# Side-chain swaps in a minibinder against a Gordonia sortase family protein

The target is a sortase family protein from Gordonia.

Target sequence: MATEAAAPVELTARGGRAHVDPVATDAGGALIPPTSVARLGWWVDSALPGSGRGTVVITGHIDDSTQGTGFAARFAGMRPGERVTVTTAGGGPVDYRITRVDETDKASGEGSGGLPVAELNRQDGVETLALVTCGGPFIGPPLGYRDNIIAWATRA

Starting binder: MRRRRLSDEELLAVYREAYEEYIRELEARGLSPEEARRIADYYSHAIFGSPIERKVLERVRRR

Folding the sequences together gives this model.
Amino acid sequence: MATEAAAPVELTARGGRAHVDPVATDAGGALIPPTSVARLGWWVDSALPGSGRGTVVITGHIDDSTQGTGFAARFAGMRPGERVTVTTAGGGPVDYRITRVDETDKASGEGSGGLPVAELNRQDGVETLALVTCGGPFIGPPLGYRDNIIAWATRA
Amino acid sequence: MRRRRLSDEELLAVYREAYEEYIRELEARGLSPEEARRIADYYSHAIFGSPIERKVLERVRRR
């Protein structure tokens, strides 16, 4: 029941639920979350929740000037041990526990917004969930937030 | 290194320069100013892989 690997359709965390849509990198390699701040995006090239391996990447907007606070605003405040549940198209819940939350300056990395792209692309090893959004100080238009935030989790 | 650490004001200036450069590149490809701005603003929401962020990194490396 709960062990089949499949695309995520919903995420539950911190007293809330969000639909998860598939998102793909565009021709230039950019990954952008769904326009709605209430929704999350699963990077289709990342691992499947429930597969037992690889990094599952789920993204979202922290906020929007018209829509307000997004679901992904929760990611910054997560603490080690917190539960995150992913409901899959295969029907089962897949449970994770937060292990850490990282914040990285968008300009400080190796050309990927300061994100550990090799780890986000990883298809083998321990199944890991990466919840990604922006954060840190707001440095003004057009960029908005200086940093990216990743809340990392492993299977519960 | 130390040359990669900029003040917030310096970072904002670099990002603004990169943003405007990207818009000029789009316009040079034949896009209207409105269309170019819409595309550049779309990429302001990218988690990674933004062409604007690549231009920022190029500028930071040169400093």
């Amino acid at each position: 029941m709960a062990t089949e690997a499949a695309a995520p359709v919903e995420l539950t965390a911190r007293g809330g639920r969000a639909h998860v849509d598939p998102v793909a990198t565009d021709a230039g390699g950019a990954l952008i979350p769904p326009t709605s701040v209430a929704r999350l995006g699963w990077w289709v090239d990342s691992a499947l929740p429930g597969s037992g391996r690889g990094t599952v990447v789920i993204t979202g907007h922290i906020d929007d000037s018209t829509q307000g606070t997004g679901f992904a605003a929760r990611f910054a405040g997560m603490r080690p041990g917190e539960r995150v549940t992913v409901t899959t198209a295969g029907g089962g819940p897949v449970d994770y526990r937060i292990t850490r939350v990282d914040e990285t300056d968008k300009a400080s990395g190796e050309g990927s917004g300061g994100l550990p792209v090799a780890e986000l692309n990883r298809q083998d090893g321990v199944e890991t969930l990466a919840l990604v959004t922006c954060g840190g100080p707001f440095i003004g238009p057009p960029l908005g937030y200086r940093d990216n935030i990743i809340a990392w989790a492993t299977r519960a | 290194m130390r040359r990669r650490r900029l003040s917030d004001e310096e970072l904002l200036a670099v990002y603004r320069e990169a943003y405007e450069e990207y818009i000029r590149e789009l316009e040079a490809r034949g896009l209207s100013p409105e269309e170019a701005r819409r595309i550049a603003d779309y990429y302001s929401h990218a988690i990674f892989g933004s062409p604007i962020e690549r231009k920022v990194l190029e500028r930071v490396r040169r400093r």

All structures and outcomes here are computational predictions, and none has been confirmed by experiment.

## The central loop and its flanks

The first candidate carries H45F and I47E. Binder H45 rests on target H61, while I47 contacts target P33, T59 and V132 and shares a backbone hydrogen bond with target L31. In this variant, predicted binding is weaker than in the starting design, which remains the incumbent. No reliable pose emerges, but burying a charge at position 47 is a plausible cost.

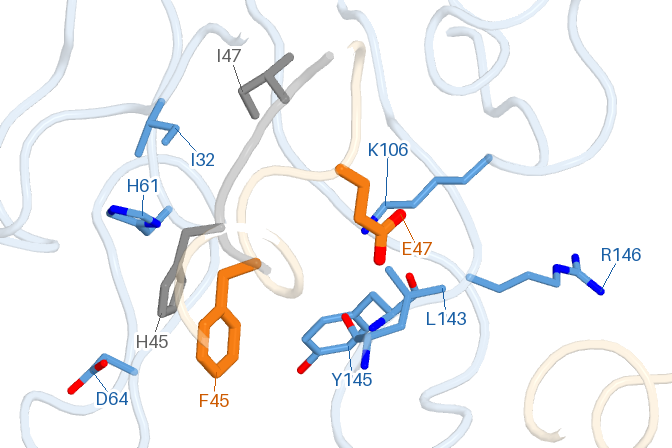
I47E and H45F laid onto the earlier pose, with old side chains gray, new ones orange and target residues, including I32 and H61, blue. In every panel, a dashed line is a polar contact in that particular model; some don't hold up in repeat predictions, and the text doesn't count them.

The next swaps are R4I, G49I, E53Q and R54Q. Binder R4 has no steady partner, G49 grazes target G28–A30, E53 grazes target K106 and G113, and R54 hydrogen-bonds to the target G28 backbone. Following these swaps, predicted binding is reduced. The binder's placement is uncertain, so contacts cannot identify the cause.

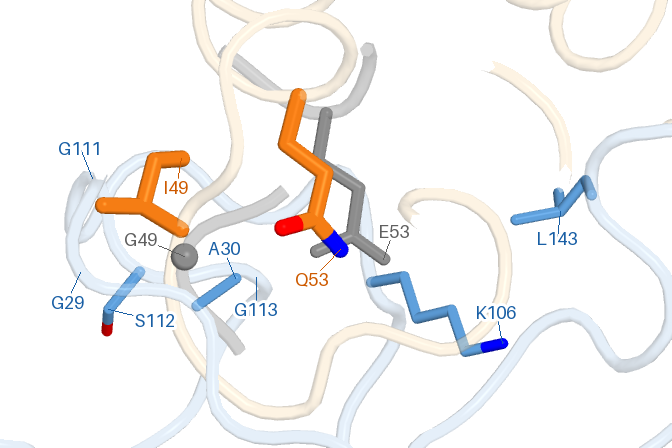
G49I and E53Q near target G29, A30, K106 and G113.

A46T and G49T enlarge two small loop residues, one lying on target I32 and the other skimming target G28–A30. With both, the modelled complex seems more loosely bound. It has no dependable pose, though branched side chains may suit this loop poorly.

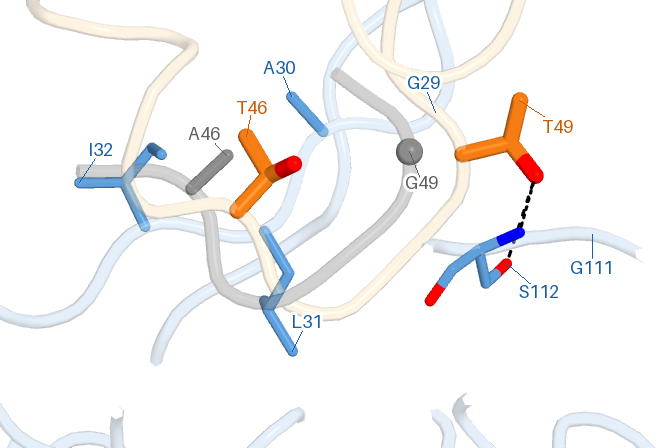
G49T and A46T beside target G29, A30, L31 and I32.

## Helices 1 and 3

L11F and L57E replace leucines that touch target A107 and G111, respectively. In this variant, predicted binding is stronger than in the incumbent, and both swaps are kept. Binder F11 spans target K106, A107 and L143, while E57 stays on target G111 and adds a hydrogen bond to the S112 backbone. Wider nonpolar coverage, the new bond or both could account for the gain.

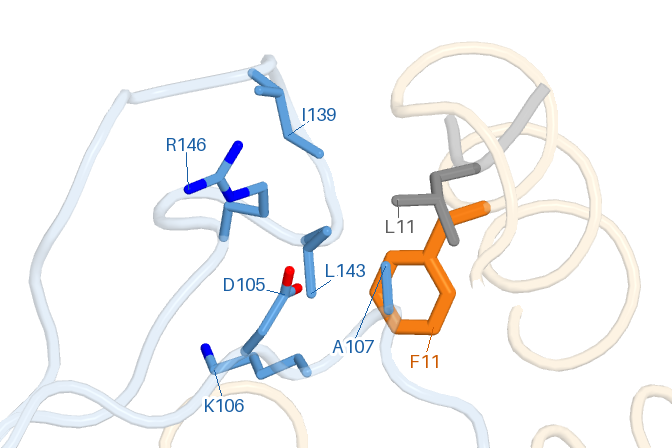
L11F among target K106, A107, I139 and L143.

V14I, Y15V, E53M and V60I come together. In the incumbent, V14 has no steady contact, Y15 lies on target P142 and L143, E53 hydrogen-bonds to the target backbone at S112 and G113, and V60 grazes target G109. Following these swaps, predicted binding is greatly enhanced, and all four are carried forward. Binder V15 retains the tyrosine's partners, M53 moves onto target L143, and I60 meets target A107 and G109. The backbones of binder L6 and S7 also gain hydrogen bonds to target R146. Added hydrophobic packing probably contributes, although no swap is isolated.

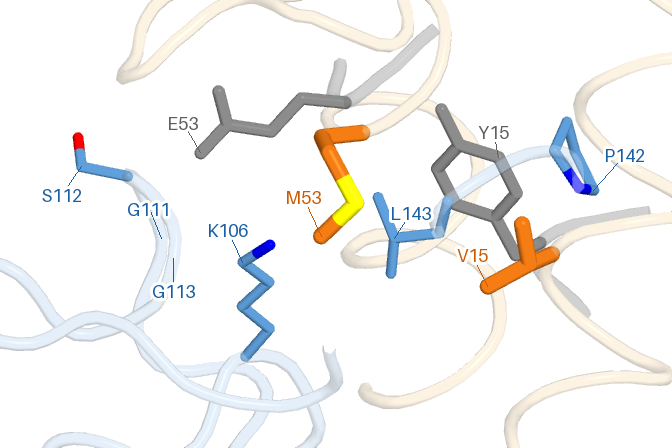
E53M and Y15V near target S112, G113, P142 and L143.

## The loop beside target L31

Y42T shortens a side chain resting on target I32, and G49Y puts a ring where glycine skims target G28–A30. With this pair, the modelled complex seems more loosely bound. Binder Y49 contacts target G29 and hydrogen-bonds to target S112, but T42 scarcely reaches target I32, and binder F48 loses its backbone bond to target L31. These losses seem to outweigh the new contacts.

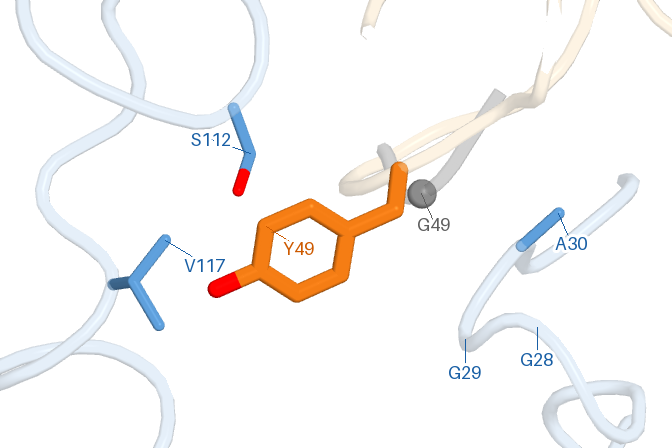
G49Y beside target G28, G29, A30 and S112.

G49V alters the same glycine, while I60V trims the residue lying on target A107 and G109. In this variant, predicted binding is far weaker than in the incumbent. Binder V49 touches target G29, V60 loses target A107, and M53 leaves target L143. Binder F48 again loses its backbone bond, suggesting that a side chain at 49 distorts the loop.

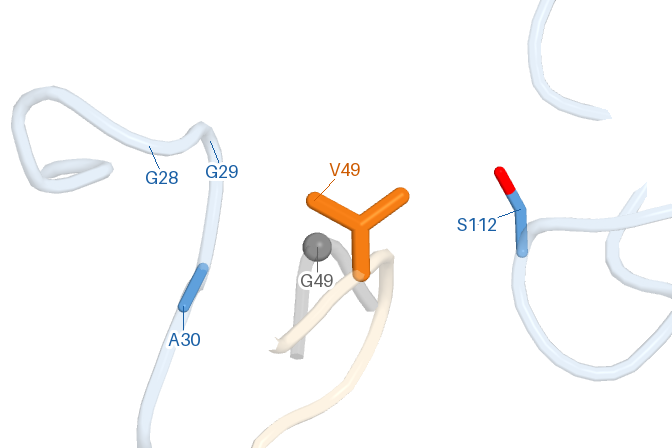
G49V near target G28, G29, A30 and S112.

I47R replaces the isoleucine against target P33 and T59, and G49T the glycine near target G29. Following these swaps, predicted binding is reduced. Binder R47 hydrogen-bonds to target T59 and the target G60 backbone, and T49 touches target G29, yet F48 once more loses its backbone bond. The added polar bonds may not repay that loss and the cost of confining a charge.

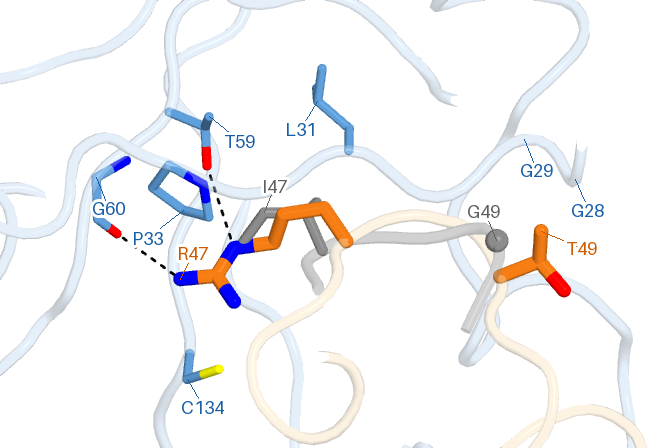
I47R and G49T among target G29, L31, P33, T59 and G60.

## The helical faces and adjoining loops

The next candidate combines L12Y, Y43F, H45F and I60L. Binder L12 touches target I139, H45 target H61, and I60 target A107 and G109. Binder Y43 lies across target D26, A30 and I32 and hydrogen-bonds to that aspartate. With these swaps, the modelled complex seems much more loosely bound. F45 and L60 keep their partners, but F43 retains only target A30. Binder Y12 gains a bond to the target P141 backbone as binder R16 loses one. Removal of the Y43 hydroxyl is a likely contributor.

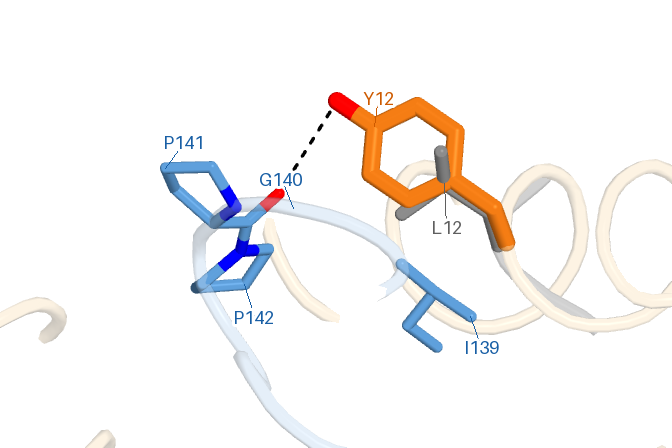
L12Y beside target I139, G140, P141 and P142.

D8E lengthens an aspartate that touches target I139 and forms a salt bridge with target R146, while Y43I removes the tyrosine bonded to target D26. In this variant, predicted binding is far weaker than in the incumbent. No trustworthy pose results, but disturbing two polar anchors at once could explain the drop.

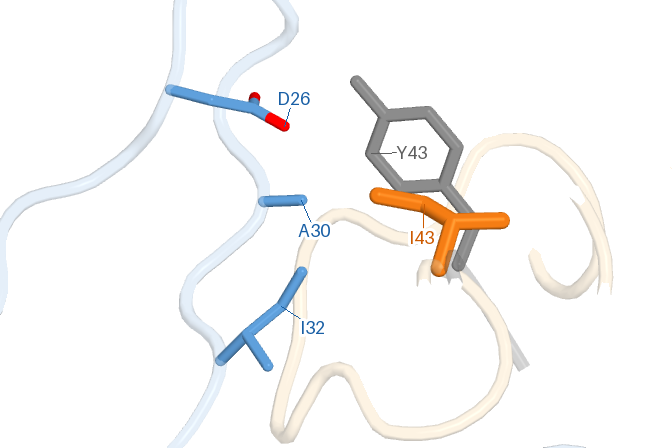
Y43I near target D26, A30 and I32.

D8Y removes the same salt-bridging aspartate, and I60M changes the contact with target A107 and G109. Following these swaps, predicted binding is sharply reduced. Binder Y8 lies against target R146 without pairing its charge, and M60 only brushes target G109. Binder R5 loses a salt bridge to target D105, and L6 its bond to target R146, so D8 may help organize this segment.

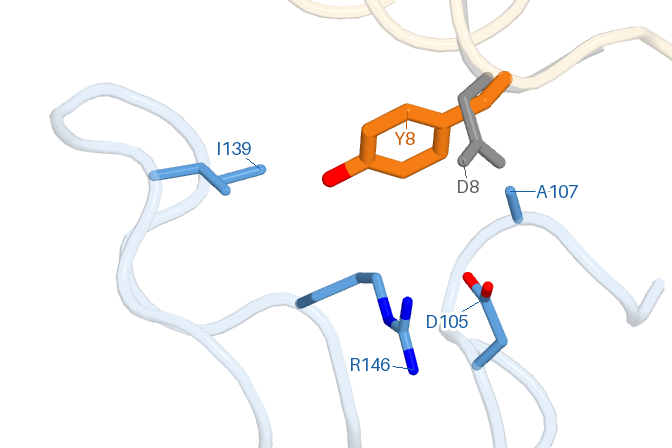
D8Y near target D105, I139 and R146, with the old binder laid onto the new pose.

I23V, H45E, M53Q and E57D follow. Binder I23 has no steady contact, H45 rests on target H61, and M53 on target L143. Binder E57 touches target G111 and bonds to the target backbone at S112 and G113. With these swaps, the modelled complex seems more loosely bound. E45 gains a hydrogen bond to target H61, and Q53 one to the target K106 backbone. However, Q53 leaves target L143 and D57 lacks both backbone bonds, probably because aspartate is too short.

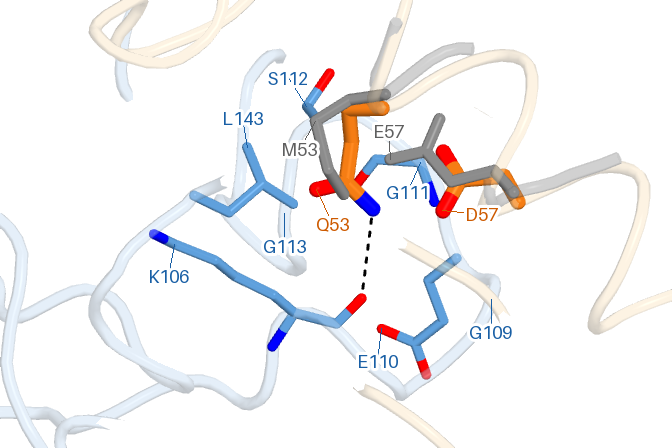
E57D and M53Q near target K106, S112, G113 and L143.

R29E changes a binder residue with no steady target contact, and H45Q replaces the ring against target H61. In this variant, predicted binding is stronger than in the incumbent, and both swaps are kept. Binder Q45 still touches target H61 and E29 finds no partner, so the contacts do not explain the gain.

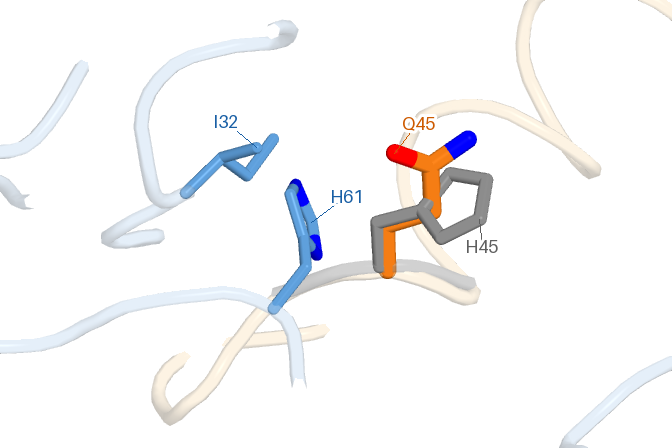
H45Q beside target I32 and H61.

Y43W replaces the tyrosine on target D26, A30 and I32, and I47M the isoleucine on target P33 and T59. Following these swaps, predicted binding is reduced. Binder W43 keeps only target A30, while M47 shifts to target V132 and T133. Either the lost bond to target D26 or the altered fit at 47 could be responsible.

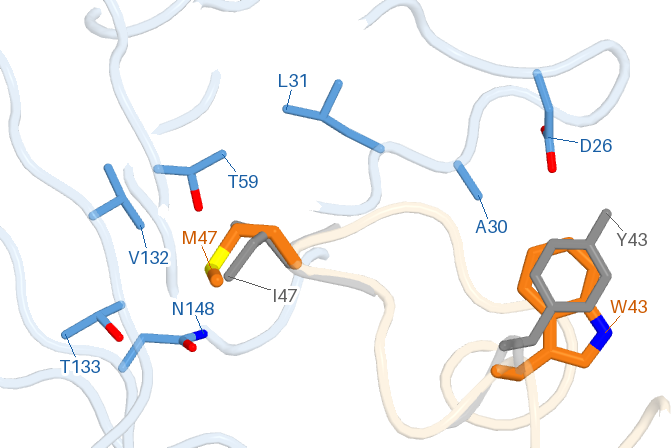
I47M and Y43W among target D26, A30, T59, V132 and T133.

D8H and E57Q remove two binder carboxylates, one paired with target R146 and the other bonded to the target backbone at S112 and G113. With both swaps, the modelled complex seems much more loosely bound. H8 hardly reaches target I139 or R146, and Q57 bonds to the target G111 backbone instead. As with D8Y, binder R5 and L6 lose their polar links, supporting an organizing role for D8.

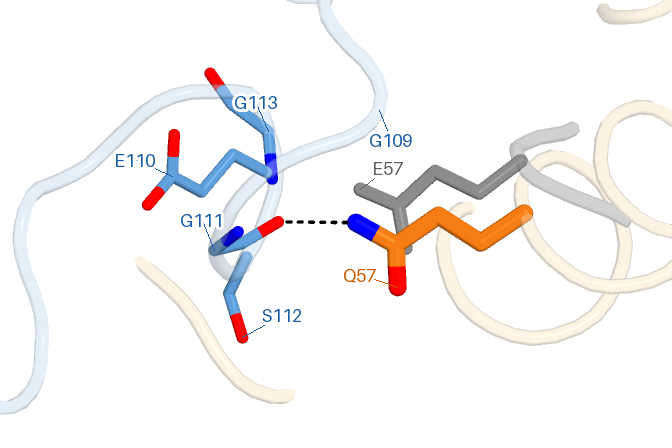
E57Q beside target G111, S112 and G113.

L12D and Q45L change the residues resting on target I139 and H61, respectively. In this variant, predicted binding is weaker than in the incumbent. Binder L45 keeps its partner, whereas D12 only skims target I139 and P141. A short, charged side chain probably suits that nonpolar patch poorly, though L45 may share the blame.

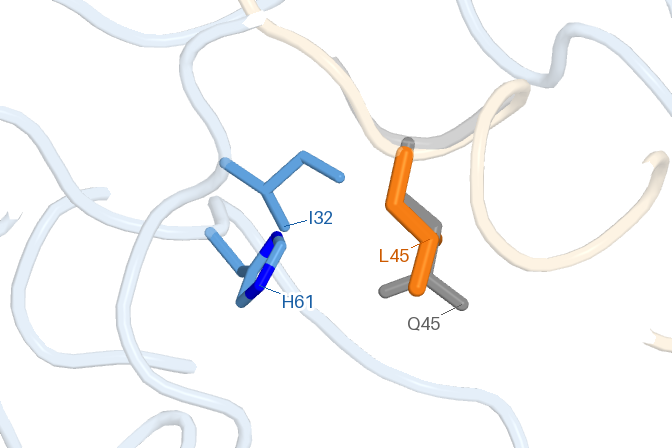
Q45L near target I32 and H61.

Another candidate carries R5K, S7A, A46P and G49K. Binder R5 pairs with target D105, the S7 backbone bonds to target R146, A46 touches target I32, and G49 grazes target G28–A30. Following these swaps, predicted binding is greatly reduced. The pose is too uncertain to interpret, though adding proline and removing glycine may strain the central loop.

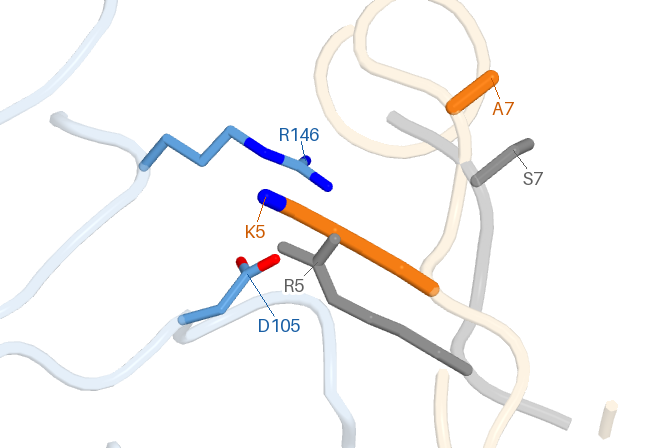
R5K and S7A beside target D105 and R146.

## The whole interface

The best design carries L11F, V14I, Y15V, R29E, H45Q, E53M, L57E and V60I. It is predicted to bind far more strongly than the start, with a confidently modelled interface.

Final binder: MRRRRLSDEEFLAIVREAYEEYIRELEAEGLSPEEARRIADYYSQAIFGSPIMRKVEERIRRR

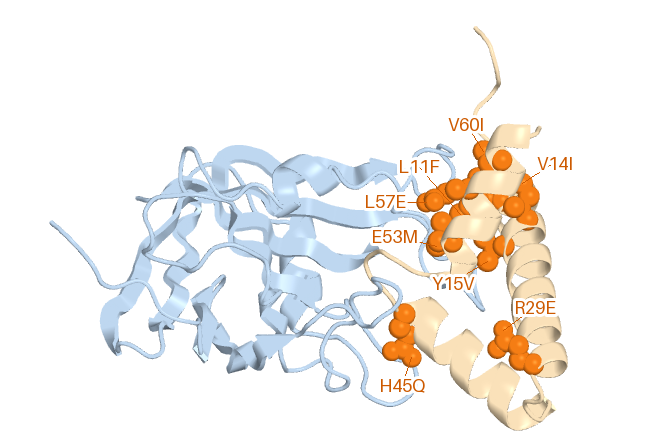
The final complex, with the target pale blue, the binder pale orange and side chains that differ from the start as orange spheres.

Because every candidate combines swaps, preferences at single positions are inferences. In the central loop, the predictions favor hydrophobic I47 and F48, both backbone-bonded to target L31 and flanked by small A46 and G49. Binder I47 fits against target P33 and T59, and F48 against target T25, L31, W43 and L115. Nearby, they favor tyrosines at 42 and 43 over target I32, the latter bonded to target D26, and accommodate glutamine at 45 against target H61.

On helices 1 and 3, the predictions favor nonpolar F11, L12, V15 and M53 around target I139, P142 and L143, and I60 on target A107 and G109. Two binder acids complement this packing: aspartate at 8 for target R146, and glutamate at 57 for the target backbone at S112 and G113. The predictions argue against any side chain at 49, a charge at 12 or 47, replacing D8 or Y43, and shortening or neutralizing E57.